Q: The target is a DUF3037 family protein from Pseudonocardiaceae: MPHVFEHALVRAVPRPERGEFMNVGAIVYCAPLRYLRCAVEVDRDRLRALDPELDLEVLEDALRSLHQACEGSGPMAQSSVGQRFRWLTAPRSTILQTSPAHTGLTDDPDVDLGRLMSTLVQM

The starting minibinder is: DKEIEKLVDEIVIYQSYLYGVPKDKARELGYEFLEENRDLSREEKIEKLRKMLSDAKEYKKERQ

A: Every structure and effect on binding here is computed rather than measured, based on a prediction model's assessment of the interface.

Q: Binder Gln15 hydrogen-bonds to the target's Pro75 backbone and touches its Trp87. Binder Tyr19 contacts target Ser65, Pro75, Met76 and Arg92. What about Gln15 to Met with Tyr19 to Phe?

A: Predicted affinity is higher, and this becomes the working design. Met15 lies against target Pro75, Met76 and Trp87, while Phe19 trades Ser65 for Ala69. This largely nonpolar patch probably prefers nonpolar partners, though neither mutation is isolated.

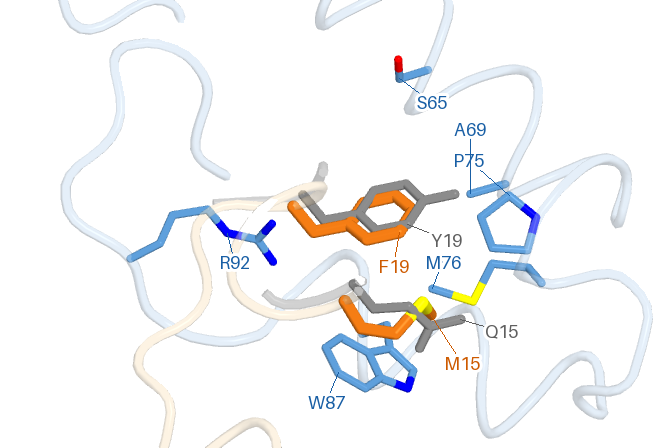
Gln15 to Met and Tyr19 to Phe (old side chains gray, new orange) near target Pro75, Met76 and Trp87 (blue). Only one of the repeated predictions is pictured each time, with dashes for its possible hydrogen bonds; the discussion ignores those that don't recur across predictions.

Q: Binder Met15 and Phe19 cover that patch, Leu18 grazes it, and Lys51 touches target Gln78. How about Met15 to Gly, Leu18 to Lys, Phe19 to Met and Lys51 to Tyr?

A: The mutant ranks far worse and has no reliable docked structure. Glycine may remove packing and loosen the first helix.

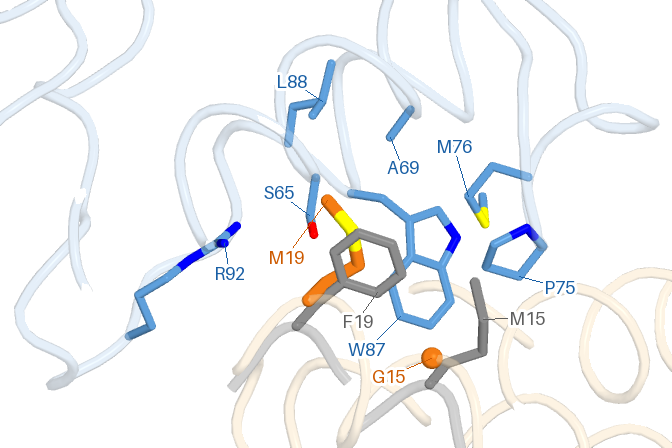
Met15 to Gly and Phe19 to Met near target Pro75, Met76 and Trp87.

Q: Binder Val21 touches target Trp87 and Ala90, and binder Tyr59 hydrogen-bonds to target Ser65 and Gln68. What of Val21 to Ile with Tyr59 to Glu?

A: Predicted affinity is about unchanged, so the working design stays. Ile21 also reaches target Arg92, while Glu59 keeps only the Ser65 bond. A gain and a loss may cancel.

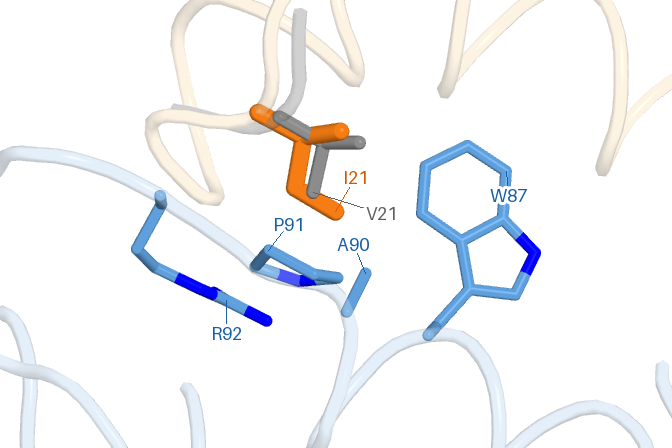
Val21 to Ile near target Trp87, Ala90 and Arg92.

Q: Binder Ala26 rests on target Trp87, and binder Phe33 on target Gln78. Suppose Ala26 to Val and Phe33 to Pro accompany Val21 to Thr and Tyr59 to Glu?

A: That is far inferior by the score. Thr21 bonds to the target's Trp87 backbone, but binder Glu36 loses target Ser80 and Arg86. Proline may distort the second helix, which carries Glu36.

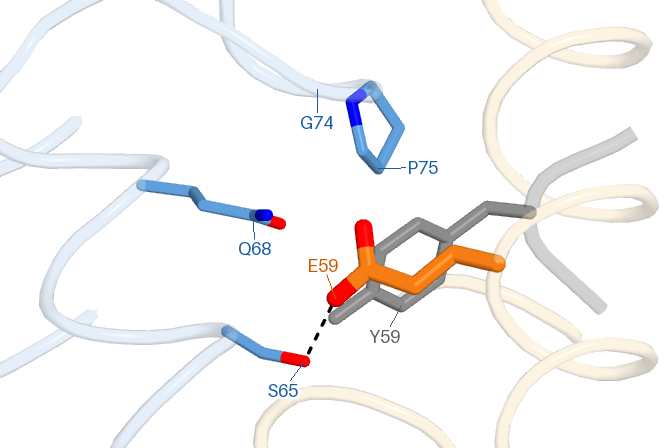
Tyr59 to Glu near target Ser65, Gln68 and Pro75.

Q: What about Met15 to Leu alone, where methionine meets target Pro75, Met76 and Trp87?

A: It ranks worse. Leucine touches the same three residues, but binder Phe33 loses target Gln78 and binder Asp55 loses target Gly74. Flexible, unbranched methionine may let the binder settle more closely.

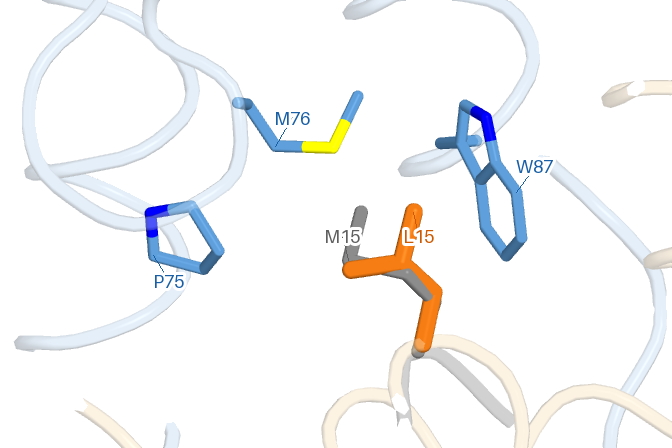
Met15 to Leu beside target Pro75, Met76 and Trp87.

Q: And Ala26 to Tyr, at the alanine facing target Trp87?

A: Predicted affinity is much lower. Tyr26 hydrogen-bonds to Trp87, but binder Phe19 gains that tryptophan while losing target Ala69, Met76 and Arg92. The large ring probably disrupts a fit that alanine permits.

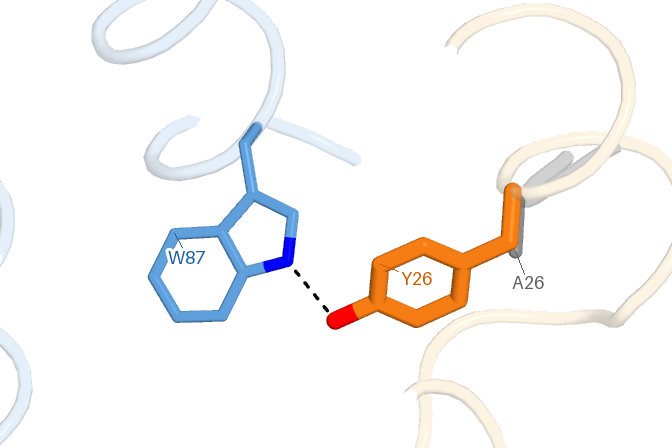
Ala26 to Tyr beside target Trp87.

Q: Binder Gly30, in the second helix, has no consistent target contact. What does Gly30 to Leu do?

A: It ranks better and joins the working design. Leu30 also lacks a regular partner, but binder Phe19, Phe33 and Lys48 gain target Ser65, Ser79 and Gln78, respectively. Replacing flexible glycine may steady the helix.

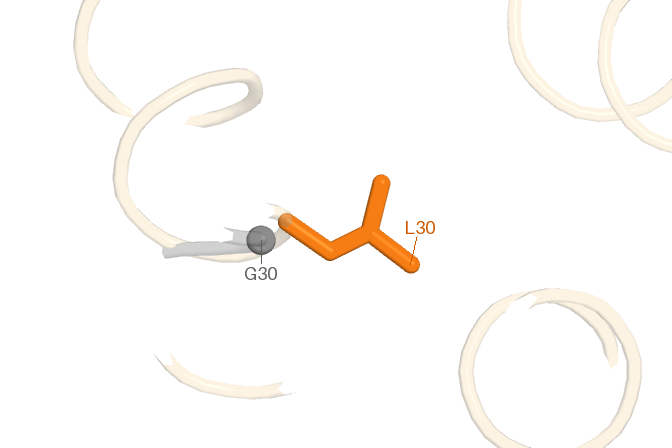
Gly30 to Leu, with no target residue close enough to draw.

Q: Binder Phe19 and Asp55 touch target Pro75, binder Val21 meets target Trp87, and binder Phe33 meets target Gln78 and Ser79. What about Phe19 to Gln, Val21 to Leu, Phe33 to Gln and Asp55 to Val?

A: By the score, this mutant is far inferior, and its placement is uncertain. Putting polar Gln19 against the nonpolar patch is one plausible cause.

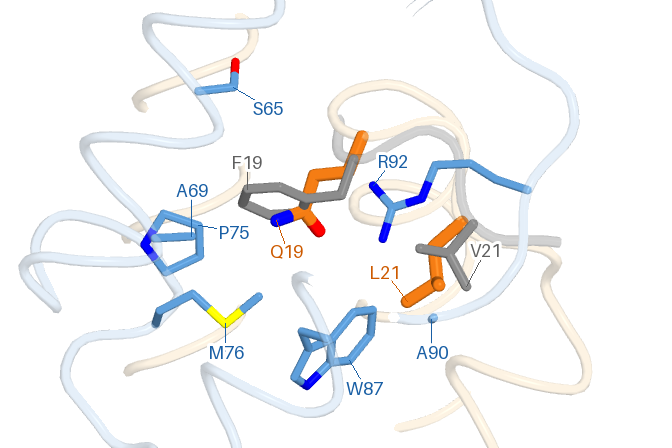
Phe19 to Gln and Val21 to Leu, overlaid on the earlier pose, near target Pro75, Met76 and Trp87.

Q: Binder Glu32 forms a salt bridge with target Arg86. How does Glu32 to Asp fare with Phe33 to Gln, replacing the ring on target Gln78 and Ser79?

A: The pair is superior by the score and is carried forward. Asp32 has no lasting contact, but Gln33 hydrogen-bonds to target Ser79 and the Gln78 backbone. An amide seems to suit this polar loop, perhaps outweighing the lost bridge.

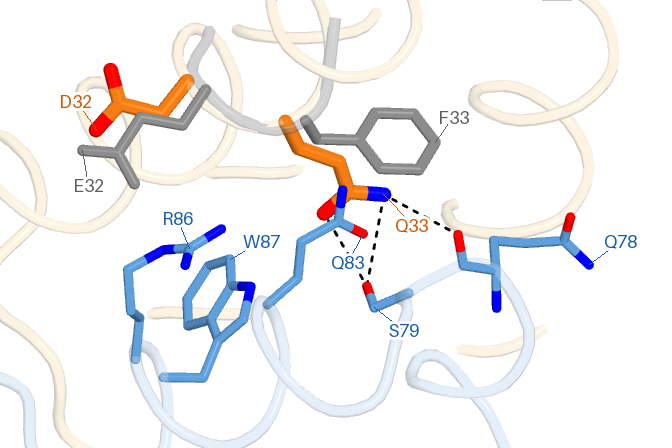
Glu32 to Asp and Phe33 to Gln near target Gln78, Ser79 and Arg86.

Q: Binder Val21 and Ala26 touch target Trp87, while binder Lys48 and Arg63 bond to target Gln78 and Ser65, respectively. What of Val21 to Thr, Ala26 to Phe, Lys48 to Tyr and Arg63 to Lys?

A: They rank far worse, despite new hydrogen bonds and a salt bridge from Lys63 to target Asp61. Phe26 reaches target Met76 and binder Phe19 loses it, again suggesting crowding.

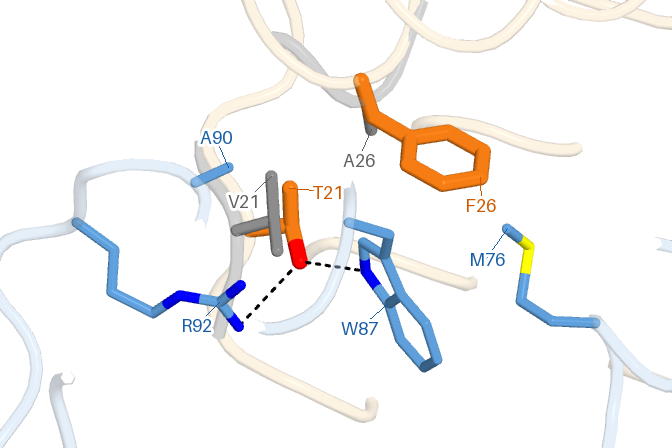
Val21 to Thr and Ala26 to Phe near target Met76, Trp87 and Arg92.

Q: Binder Leu29 lies across target Arg86 and Trp87, and binder Gln33 bonds to the polar loop. What follows from Leu29 to Asp with Gln33 to Ala?

A: Predicted affinity is far lower, and no dependable pose emerges. The pair probably sacrifices both nonpolar packing and hydrogen bonds.

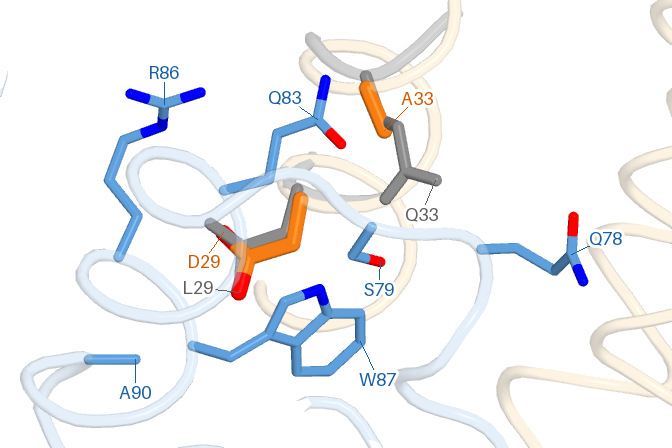
Leu29 to Asp and Gln33 to Ala, overlaid on the earlier pose, near target Ser79, Arg86 and Trp87.

Q: Pro22, in the binder's loop, leans on target Arg92. How about Pro22 to Glu?

A: The mutant ranks worse. Glu22 only brushes target Pro91, Arg92 and Ser93, forming no salt bridge. Proline's rigidity may help shape the loop.

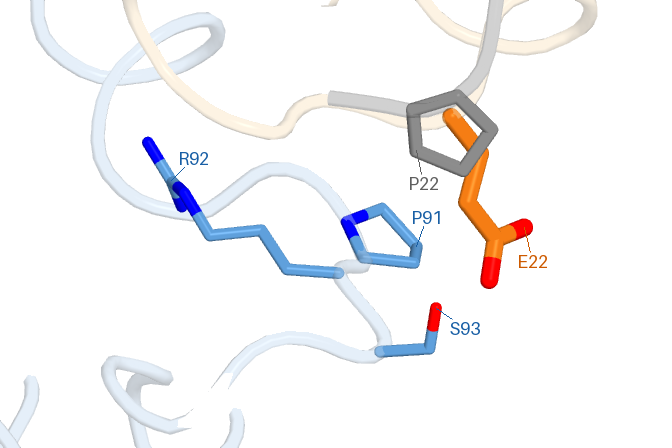
Pro22 to Glu beside target Pro91, Arg92 and Ser93.

Q: Met52, in the binder's third helix, touches target Pro75. And Met52 to Trp?

A: It is inferior by the score. Trp52 bonds to the Pro75 backbone and reaches target Gln78 and Trp87, but binder Val21 loses Trp87. The added bulk seems to displace existing packing.

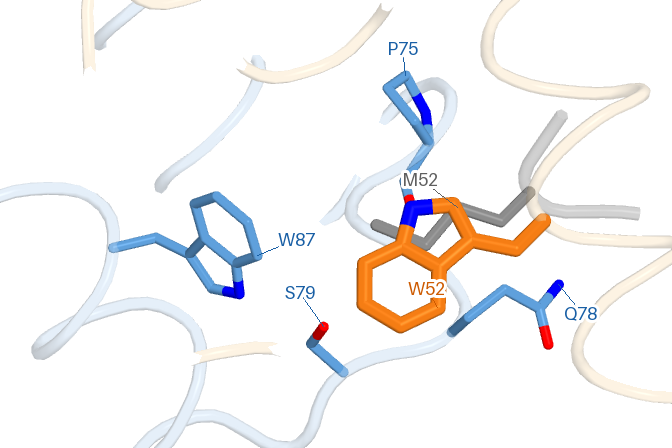
Met52 to Trp near target Pro75, Gln78 and Trp87.

Q: What if Pro22 to Glu, beside target Arg92, comes with Gln33 to Phe, where glutamine bonds to target Gln78 and Ser79?

A: This ranks far worse. Phe33 touches both residues without hydrogen bonds. The drop exceeds that for Glu22 alone, suggesting those bonds matter in this setting.

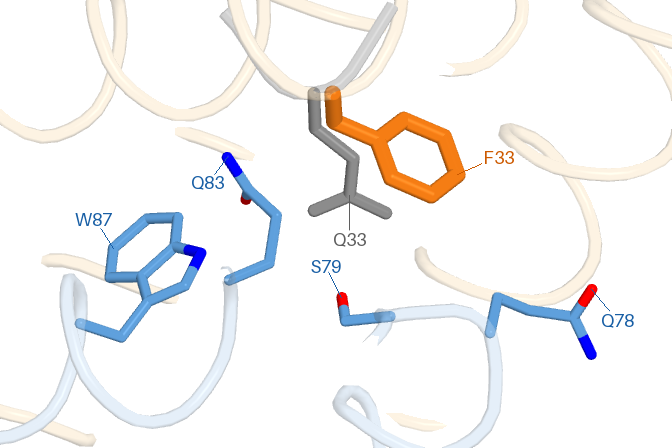
Gln33 to Phe near target Gln78, Ser79 and Gln83.

Q: Binder Val21 contacts target Trp87 and Ala90, and binder Lys51 contacts target Gln78. What about Val21 to Ala with Lys51 to Ala?

A: Predicted affinity is much lower. Ala51 still touches Gln78, but Ala21 loses both partners, making position 21 the likelier cause.

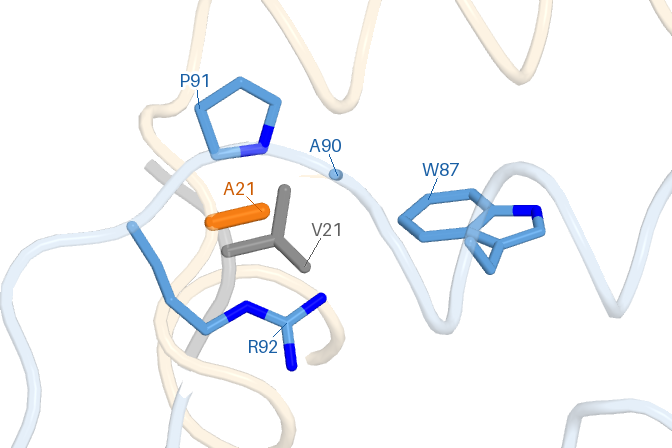
Val21 to Ala near target Trp87, Ala90 and Arg92.

Q: How about Lys51 to Asn, against target Gln78, plus Lys60 to Leu, where lysine has no regular target partner?

A: The pair ranks worse. Asn51 keeps Gln78 and Leu60 gains no partner, while binder Lys48 and Leu18 lose hydrogen bonds to target Gln78 and Ser65, respectively. The mutated residues' own contacts don't explain the drop.

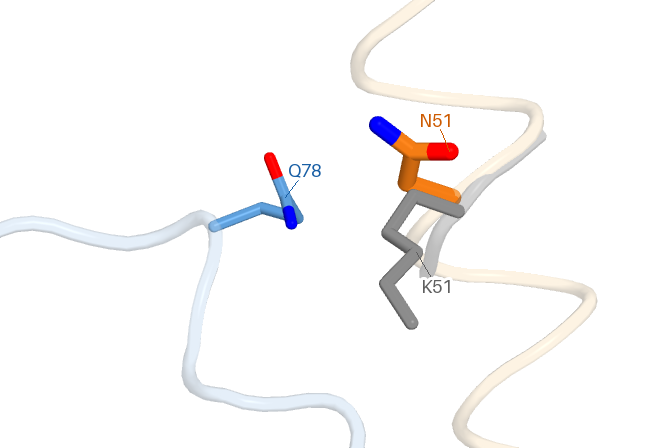
Lys51 to Asn beside target Gln78.

Q: Binder Phe19 covers the nonpolar patch, Gln33 holds the polar loop, and Val21 and Lys25 touch target Ala90. What of Phe19 to Met, Val21 to Phe, Lys25 to Leu and Gln33 to Tyr?

A: The result is far inferior by the score, with no trustworthy pose to explain why. Each mutant replacing Phe19 has fared similarly, though always alongside other mutations.

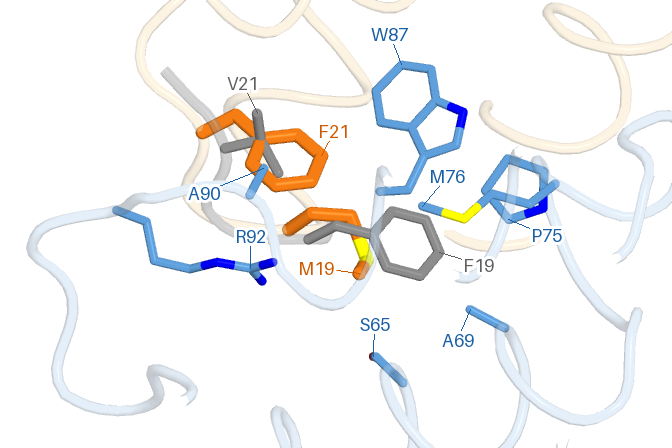
Phe19 to Met and Val21 to Phe near target Pro75, Met76 and Trp87.

Q: With binder Val21 on target Trp87 and Ala90, binder Lys25 on Ala90, and binder Gln33 and Lys51 on target Gln78, what about Val21 to Pro, Lys25 to Ile, Gln33 to Phe and Lys51 to Leu?

A: Predicted affinity is higher, making this the working design. Pro21 meets target Trp87, Ala90 and Arg92, Ile25 meets target Pro91, and Phe33 and Leu51 lie against Gln78. Binder Asp32 gains a salt bridge to target Arg86. Together these may repay the loss of glutamine's hydrogen bonds, but no single mutation can take the credit.

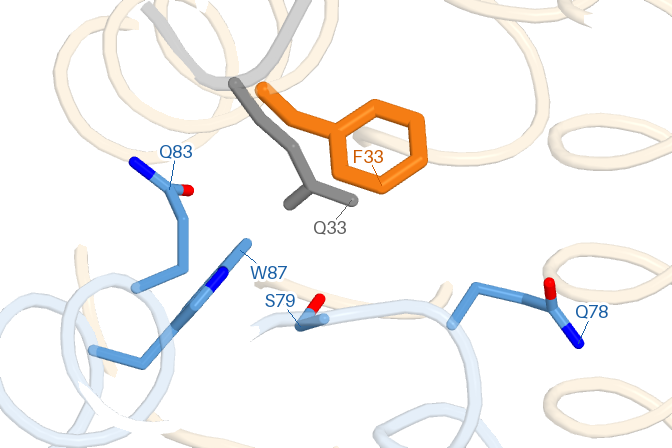
Gln33 to Phe beside target Gln78, Ser79 and Gln83.

Q: Binder Leu18 bonds through its backbone to target Ser65, and binder Leu29 rests on target Arg86 and Trp87. What do Leu18 to Ser and Leu29 to Val do?

A: They rank far worse, leaving the binding mode unclear. Both replacements are smaller and less favorable in helices than leucine, so packing and folding may suffer.

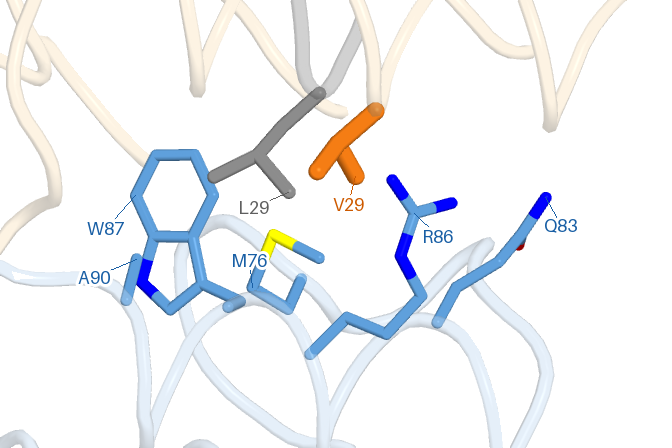
Leu29 to Val near target Gln83, Arg86 and Trp87.

Q: Which design is best overall?

A: The one carrying Met15, Phe19, Pro21, Ile25, Leu30, Asp32 and Leu51, with Phe33 restored. It ranks far better than the start and has a confidently predicted interface: DKEIEKLVDEIVIYMSYLFGPPKDIARELLYDFLEENRDLSREEKIEKLRLMLSDAKEYKKERQ

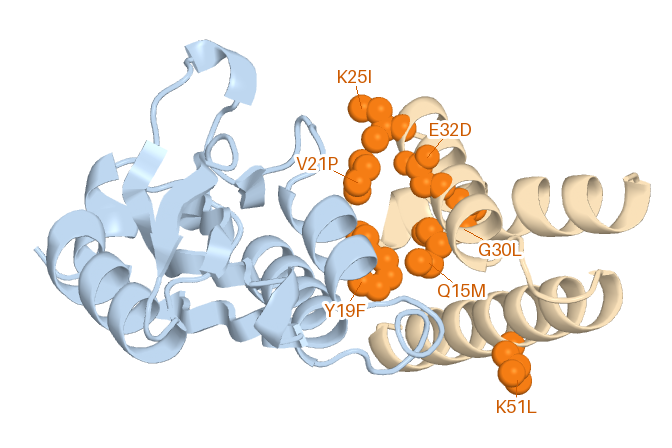
The final complex, with the target pale blue, the binder pale orange and side chains differing from the start as orange spheres.

Q: What does this target want from a binder?

A: The predictions favor nonpolar cover for target Pro75, Met76 and Trp87. On the binder, that means flexible methionine at 15, phenylalanine at 19, proline, valine or isoleucine at 21, small alanine at 26 and leucine at 29. Binder Pro22 and Leu30 probably support the shape.

Polar contacts surround this core in the model: binder Asp32, Glu36, Lys48, Tyr59 and Arg63 pair with target Arg86, Ser80, Gln78, Ser65 and Asp61, respectively. Binder position 33 can take glutamine or phenylalanine, depending on the accompanying residues.

The predictions disfavor large rings at binder positions 26 and 52, leucine at 15 and glutamate at 22. Combined mutants also argue, less directly, against replacing Phe19 or Leu29, shrinking 21 to alanine, or putting proline at 33. Added contacts tend not to pay when they disturb the packing around target Trp87.